The target is a polymerase/histidinol phosphatase N-terminal domain-containing protein from Nitrososphaerota.

Target sequence: MDDLQTELHCHNEFSNFQLGIKETPYDCGITIQEQLEQAYKTGLDAFFITNHNTLDGYKQLLDYKENHEKFKNIKIYPGEEVTTDQGIHVLTYGITETIRSGQSFEEILDMVKSQDAISCAPHPFALK

Starting minibinder: QRRRPAISDEELKEFIRAFQDAAERHPELARLFAAASRGGRDARLRIRISPEKNRLVAELYRRNEDGDWRPRASAAIYIPPLAR

Here is the predicted structure of the unmutated complex.
Amino acid sequence: MDDLQTELHCHNEFSNFQLGIKETPYDCGITIQEQLEQAYKTGLDAFFITNHNTLDGYKQLLDYKENHEKFKNIKIYPGEEVTTDQGIHVLTYGITETIRSGQSFEEILDMVKSQDAISCAPHPFALK
Amino acid sequence: QRRRPAISDEELKEFIRAFQDAAERHPELARLFAAASRGGRDARLRIRISPEKNRLVAELYRRNEDGDWRPRASAAIYIPPLAR
């Protein structure tokens, strides 16, 4: 069986809307098209789109992929990089609804579990 | 180079759980994950799974001034076999 190549942390142009950042040329990363082209050139089998504090970008990626045969074998999954009330980030995978930023680490993990999704983050104990 | 068929949703879910478990047990992997988060759009965390070797390789890439992605760090760990 060939190796499986994935990305579990990536951003596209939709990542800036929730941060309230003025769009500098480099704040939001790449367009949907550029992201899929890079994934194709890299040979990715799958990736989770983990934009800041939003599920936005996921449906746009799916729509673009479905209209371009070149990308048919690349699996795209929903995710979010959620900012806690302490300013650290929690990556979430397989969520169906955006999780609001500014909550405690435990509240965010509870919401991830309630969506039957998966979270991955520096564990609070790793800060010690 | 043979094009792999699309991974199933169940296979990918098992992979994410294995990665989560590994990050809890392996500080070097947790540090790569944290570094990816701190790097924002200029960081990518690429995960390569070799099922026949029961190995996961996490690679942190960062974008340099030329727009090229360069490896900055990696960790390789042993994982349990993926379910079939």

Every structure and every change in binding described here is a computed prediction, and none has been checked by experiment.

The first mutant is K13F, in the binder's first helix, where the lysine forms a salt bridge with target D116 and rests against I118. The result is a predicted gain. The phenylalanine keeps I118 and reaches target F48, Y77 and G94, so an aromatic ring probably suits this largely nonpolar patch better than a charge does. The mutant becomes the parent sequence.

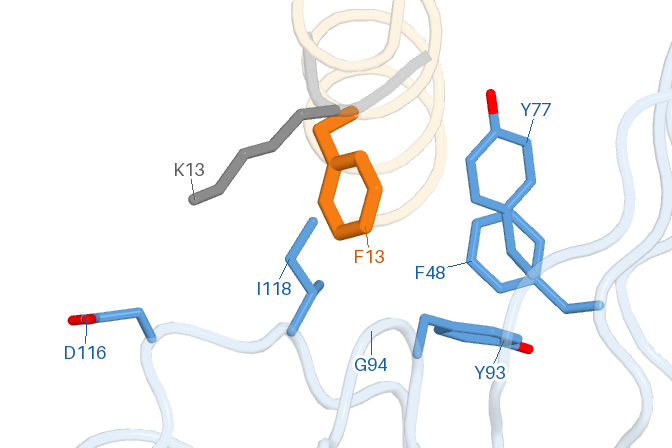
K13F beside target F48, Y77, D116 and I118, with the old side chain gray, the new one orange and target residues blue. In every panel, a dashed line is a polar contact in that particular model; the text follows the consensus of the predictions, so the two can differ.

R17V+L45Q alters a first-helix arginine that lies against target I118 and a first-strand leucine whose backbone hydrogen-bonds to target L8 and H9. The predicted loss is large, and the binder cannot be placed reliably. A polar glutamine may unsettle the pairing of binder and target strands, but R17V could also be responsible.

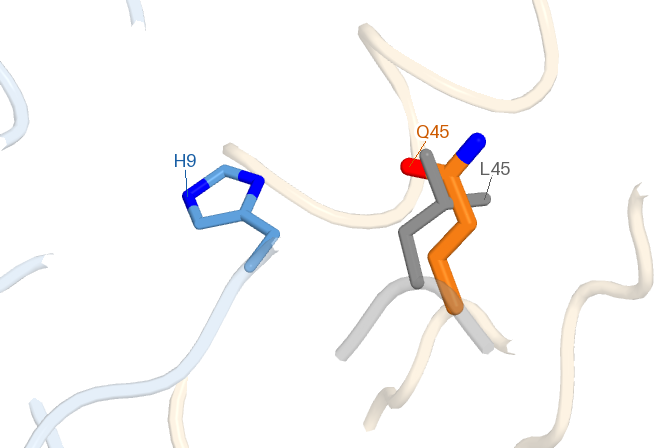
L45Q beside target H9.

In F33L+A43S, the second-helix phenylalanine starts against target L91, C120 and P122, while the first-strand alanine makes a backbone hydrogen bond to H9. Predicted binding is about the same, and the parent sequence stays. The leucine retains only C120, and the serine preserves the backbone bond, which needs no particular side chain.

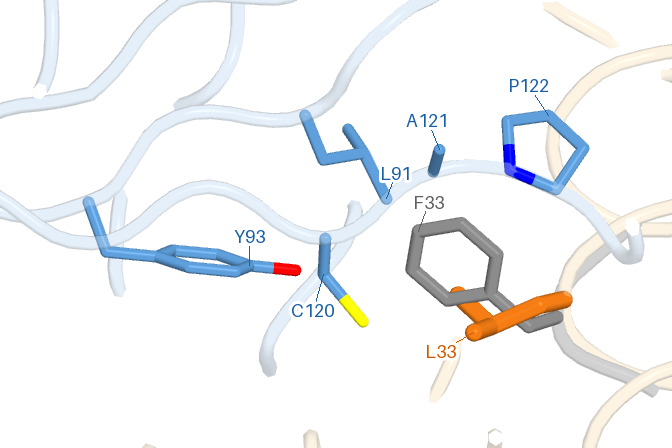
F33L with target L91, C120 and P122.

R46E+I47E puts two acids into the first strand. Binder R46 forms a salt bridge with target E7 and touches T42 and L44, while I47 pairs with the backbone of T6 and contacts L8. This mutant underperforms severely in silico, yielding no trustworthy arrangement of the complex. One glutamate may be repelled by target E7 and the other stranded in a nonpolar site, though their effects cannot be separated.

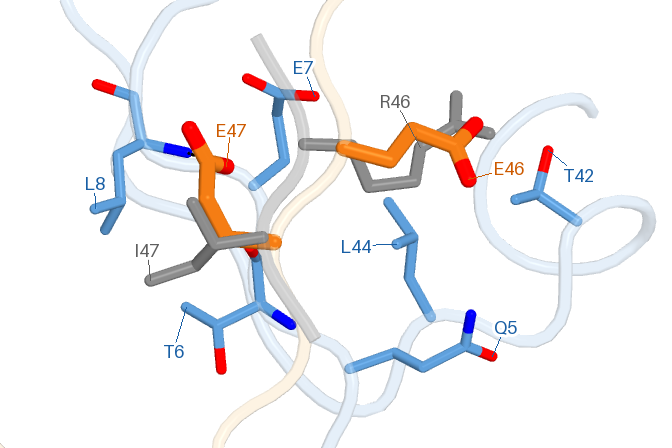
R46E+I47E alongside target T6, E7, L8, T42 and L44.

R44K shortens a first-strand side chain that touches target E7 and hydrogen-bonds to Q38. The prediction is essentially unchanged, so the swap is left behind. The lysine gives up Q38 and forms a salt bridge with E7, apparently an even trade.

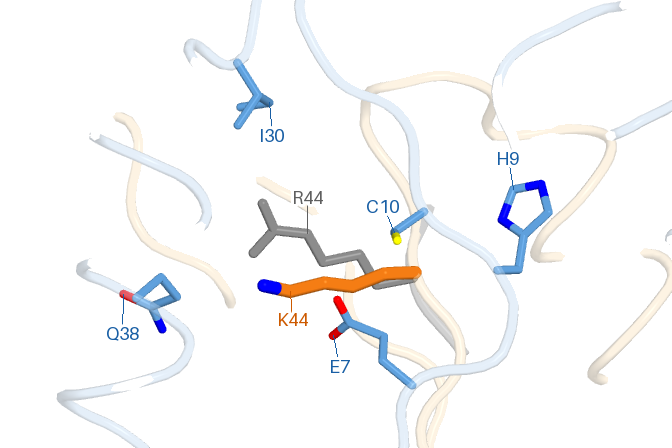
R44K near target E7 and Q38.

F13W+R63Y enlarges the binder ring that sits on target F48, Y77, G94 and I118, and replaces a second-strand arginine that grazes I30. A predicted loss follows. The tryptophan exchanges target Y77 for Y93, which binder I16 stops touching, and the new tyrosine finds no lasting partner. The larger ring may crowd its neighbor, but either swap could carry the cost.

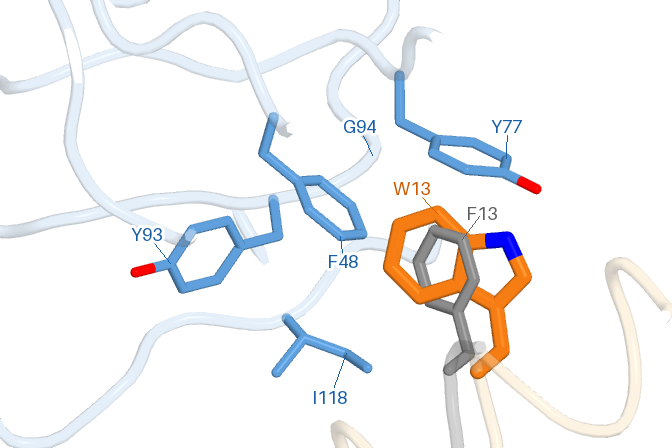
F13W among target F48, Y77, Y93, G94 and I118.

F13L+R44P revisits that same ring, along with the binder arginine that meets target E7 and Q38. It underperforms the parent sequence in silico. The leucine holds F48 and I118 but misses Y77 and G94, and the proline drops the bond to Q38. Thinner packing could explain this, as could a strand distorted by proline, which lacks a backbone NH.

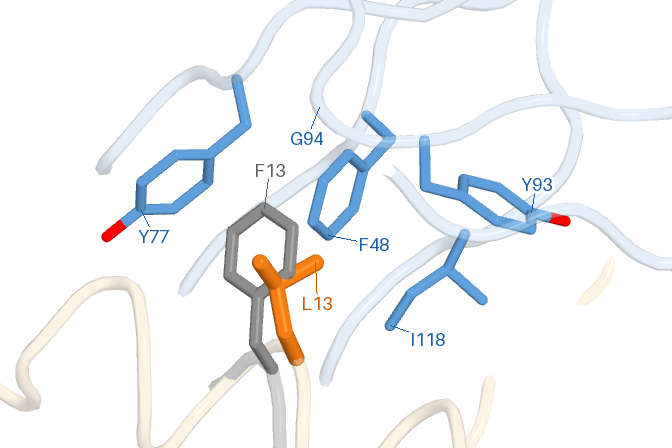
F13L facing target F48, Y77, G94 and I118.

E24R+A43V reverses a first-helix charge that only brushes target P124, and enlarges the alanine whose backbone bonds to H9. Neither a gain nor a loss is predicted, and the pair is set aside. The arginine has no stable contact, while the valine keeps the bond to H9, again suggesting that the backbone is what matters at binder position 43.

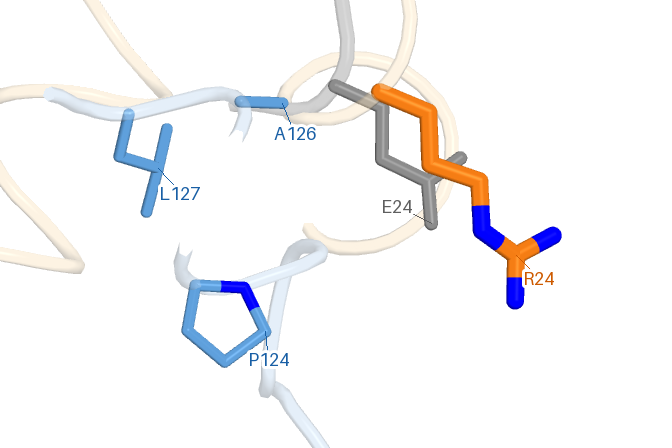
E24R near target P124, A126 and L127.

R41P+D42N changes the loop leading into the first strand. Binder R41 touches target H11 and C28 and hydrogen-bonds to the C28 backbone, whereas D42 has no regular partner. The mutant outperforms in silico and becomes the parent sequence. The proline nestles against target F17, Y26 and C28, and the asparagine skims Y26. Elsewhere, binder R44 reaches target C10 and binder R63 settles on I30. Proline may stiffen the loop while offering a nonpolar face to the aromatic rings, though removing the aspartate's charge may also help.

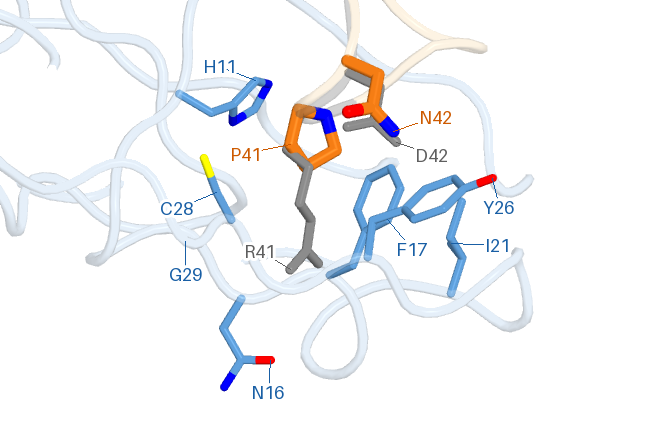
R41P+D42N with target H11, F17, Y26 and C28.

I47Y+W69N replaces the isoleucine that pairs with target T6 and touches L8, plus a third-strand tryptophan in glancing contact with I30 and Q38. The outcome is a large predicted loss. The tyrosine keeps both contacts, but binder F19 loses target L8, binder A43 loses its bond to H9, and the asparagine has no steady partner. Tyrosine may be too bulky here, or the tryptophan may support the binder's own fold.

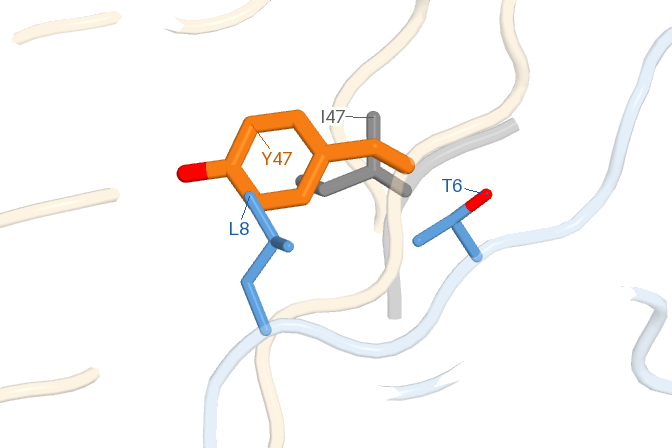
I47Y beside target T6 and L8.

R4I+G40Q alters two binder loops. R4 contacts target D2, D3 and L4 and forms a salt bridge with D45, while G40 lies lightly against H9, H11 and H52. In silico, the mutant underperforms. The isoleucine makes no lasting contact, and although the glutamine touches H9 and hydrogen-bonds to H11, the binder shifts and its second helix loses contacts with target H9, E81 and C120. Making room for a side chain where glycine had none may cause that shift, but neither swap is tested alone.

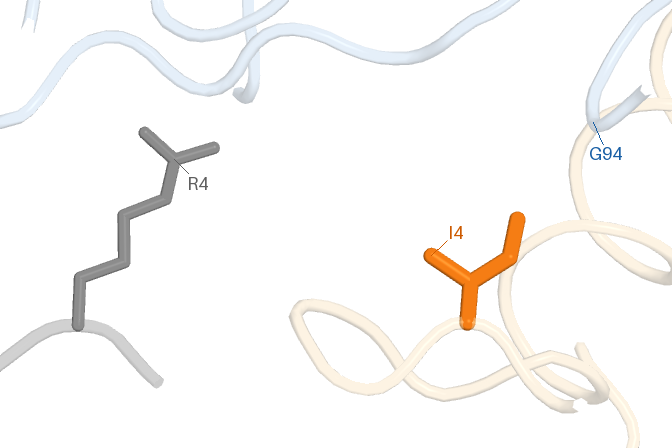
R4I with target G94, the old binder overlaid on the new pose.

R44G removes the binder side chain that meets target E7, C10 and Q38. Predicted binding holds level, and the parent sequence is retained. The glycine only skims E7 and H9, while nearby backbone hydrogen bonds rearrange. Together with R44K, this suggests that the arginine is dispensable despite its contacts.

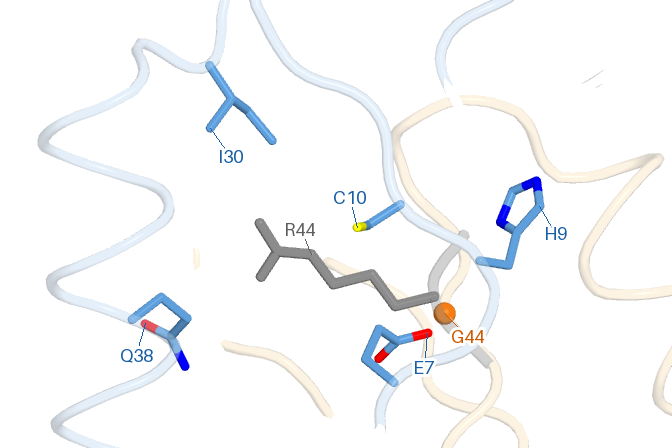
R44G near target E7, H9, C10 and Q38.

R63F swaps the second-strand arginine that now rests on target I30. This brings a predicted loss. The phenylalanine fails to hold I30, and binder P41 loses target Y26. Since tyrosine also found no partner here, a long, flexible side chain may reach this edge of the interface more easily than a ring.

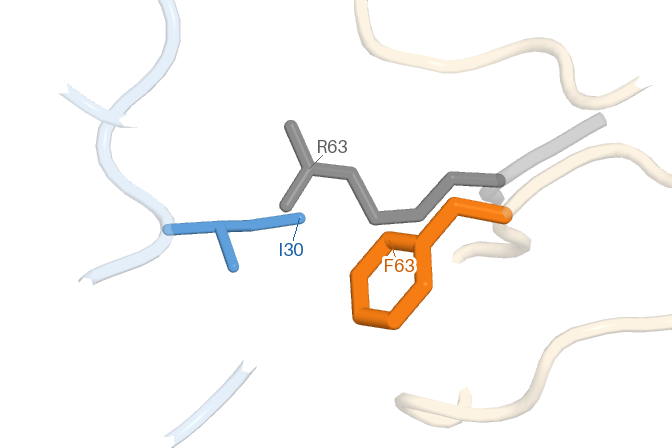
R63F beside target I30.

Q20V+I47L changes a first-helix glutamine that touches target I118 and hydrogen-bonds to the S119 backbone, along with the strand isoleucine beside T6 and L8. A gain is predicted, and both swaps enter the parent sequence. The valine trades the hydrogen bond for contact with C120 while keeping I118, and the leucine preserves the strand pairing and lies against both T6 and L8. Closer nonpolar packing is the likely reason, with the credit undivided between the two.

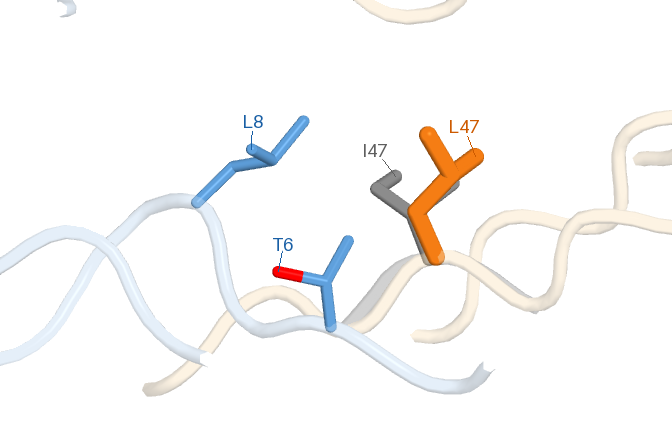
I47L against target T6 and L8.

I16A trims a first-helix residue seated among target L8, F48, Y93 and I118. The mutant underperforms in silico. Alanine scarcely reaches L8 and I118 and loses both aromatic partners, probably leaving a gap in the hydrophobic center of the interface.

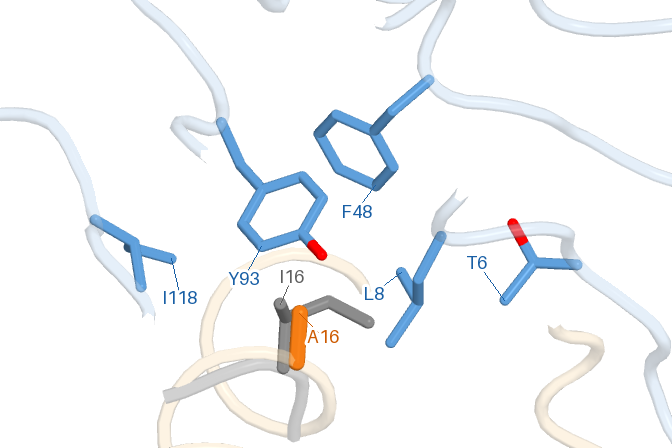
I16A amid target L8, F48, Y93 and I118.

F19M+L45H replaces a first-helix ring that touches target L8 and the strand leucine that pairs with L8 and H9. Here the predicted loss is large. Both new residues make only faint contact, and the backbone bonds at binder position 45 disappear. As with glutamine, a more polar side chain there may disrupt the strand, although each was tested with a second swap.

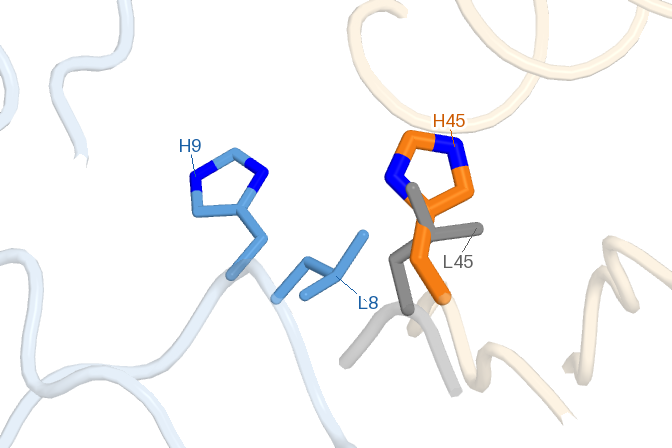
L45H next to target L8 and H9.

F33Y adds a hydroxyl to the binder ring that lies on target L91, C120 and P122. It performs on a par with the parent sequence in silico and is not adopted. The tyrosine gains a hydrogen bond to target Y93 but lets go of P122. Along with the leucine variant, this points to a tolerant position.

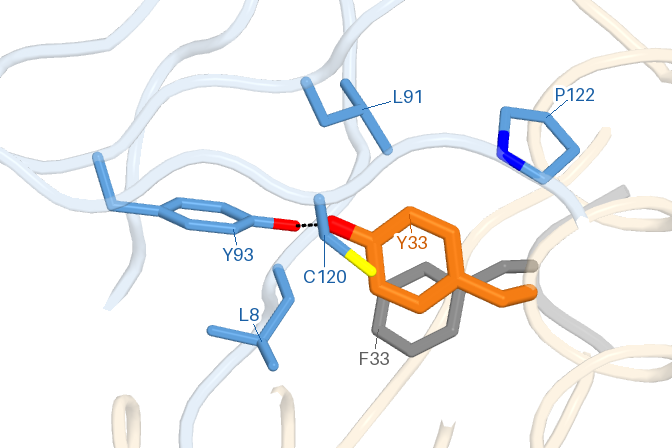
F33Y with target L91, Y93, C120 and P122.

R4H+S37L changes a binder loop arginine that has no steady contact in this parent sequence, and a second-helix serine that hydrogen-bonds to target E81 and H89. The prediction shows no appreciable change, so neither swap is kept. The histidine is likewise unengaged, while the leucine lies against E81, H89 and L91, perhaps making up for the lost hydrogen bonds through packing.

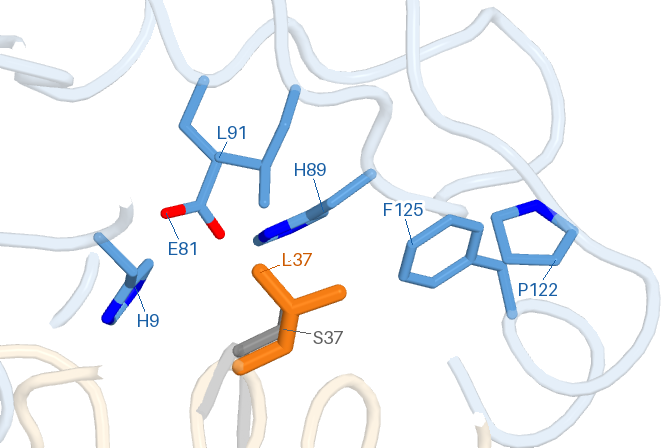
S37L among target E81, H89 and L91.

The best design overall carries K13F+Q20V+R41P+D42N+I47L. It shows a large predicted gain over the starting minibinder, and its interface is modelled with confidence.

Final sequence: QRRRPAISDEELFEFIRAFVDAAERHPELARLFAAASRGGPNARLRLRISPEKNRLVAELYRRNEDGDWRPRASAAIYIPPLAR

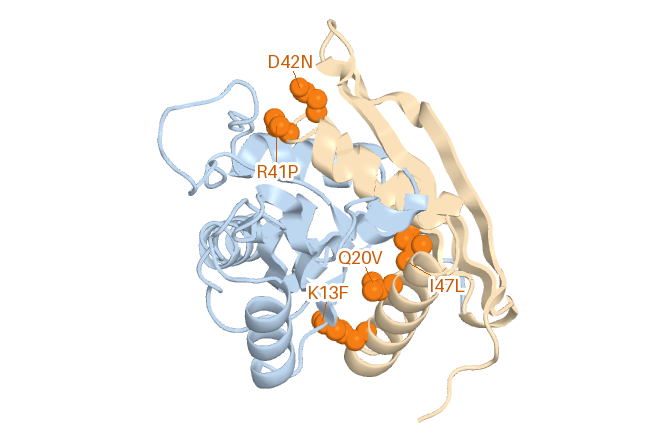
The whole final complex, with the target pale blue, the binder pale orange and side chains that differ from the start as orange spheres.

For this target, the predictions favor a nonpolar helix face next to a well-paired strand. On the helix, they favor phenylalanine at binder position 13 and a substantial aliphatic residue at 16, covering target F48, Y77, Y93 and I118. Binder F19 rests on target L8, and valine at 20, adopted together with leucine at 47, extends the face to C120. The strand runs along target L4 to H9 through backbone hydrogen bonds and does best with leucines at binder positions 45 and 47 and with R46 opposite target E7. In the preceding loop, the binder pair P41 and N42 is favored near target Y26 and C28, as is a flexible arginine at 63 beside target I30.

Binder positions 33, 37, 43 and 44 accept several side chains with little predicted change, and a new hydrogen bond is no guarantee of a gain. The predictions argue directly against alanine at 16 and phenylalanine at 63. On the less certain evidence of paired swaps, they also disfavor polar residues at 45, acids at 46 and 47, tyrosine at 47, proline within the strand, glutamine in place of G40, and leucine or tryptophan in place of F13.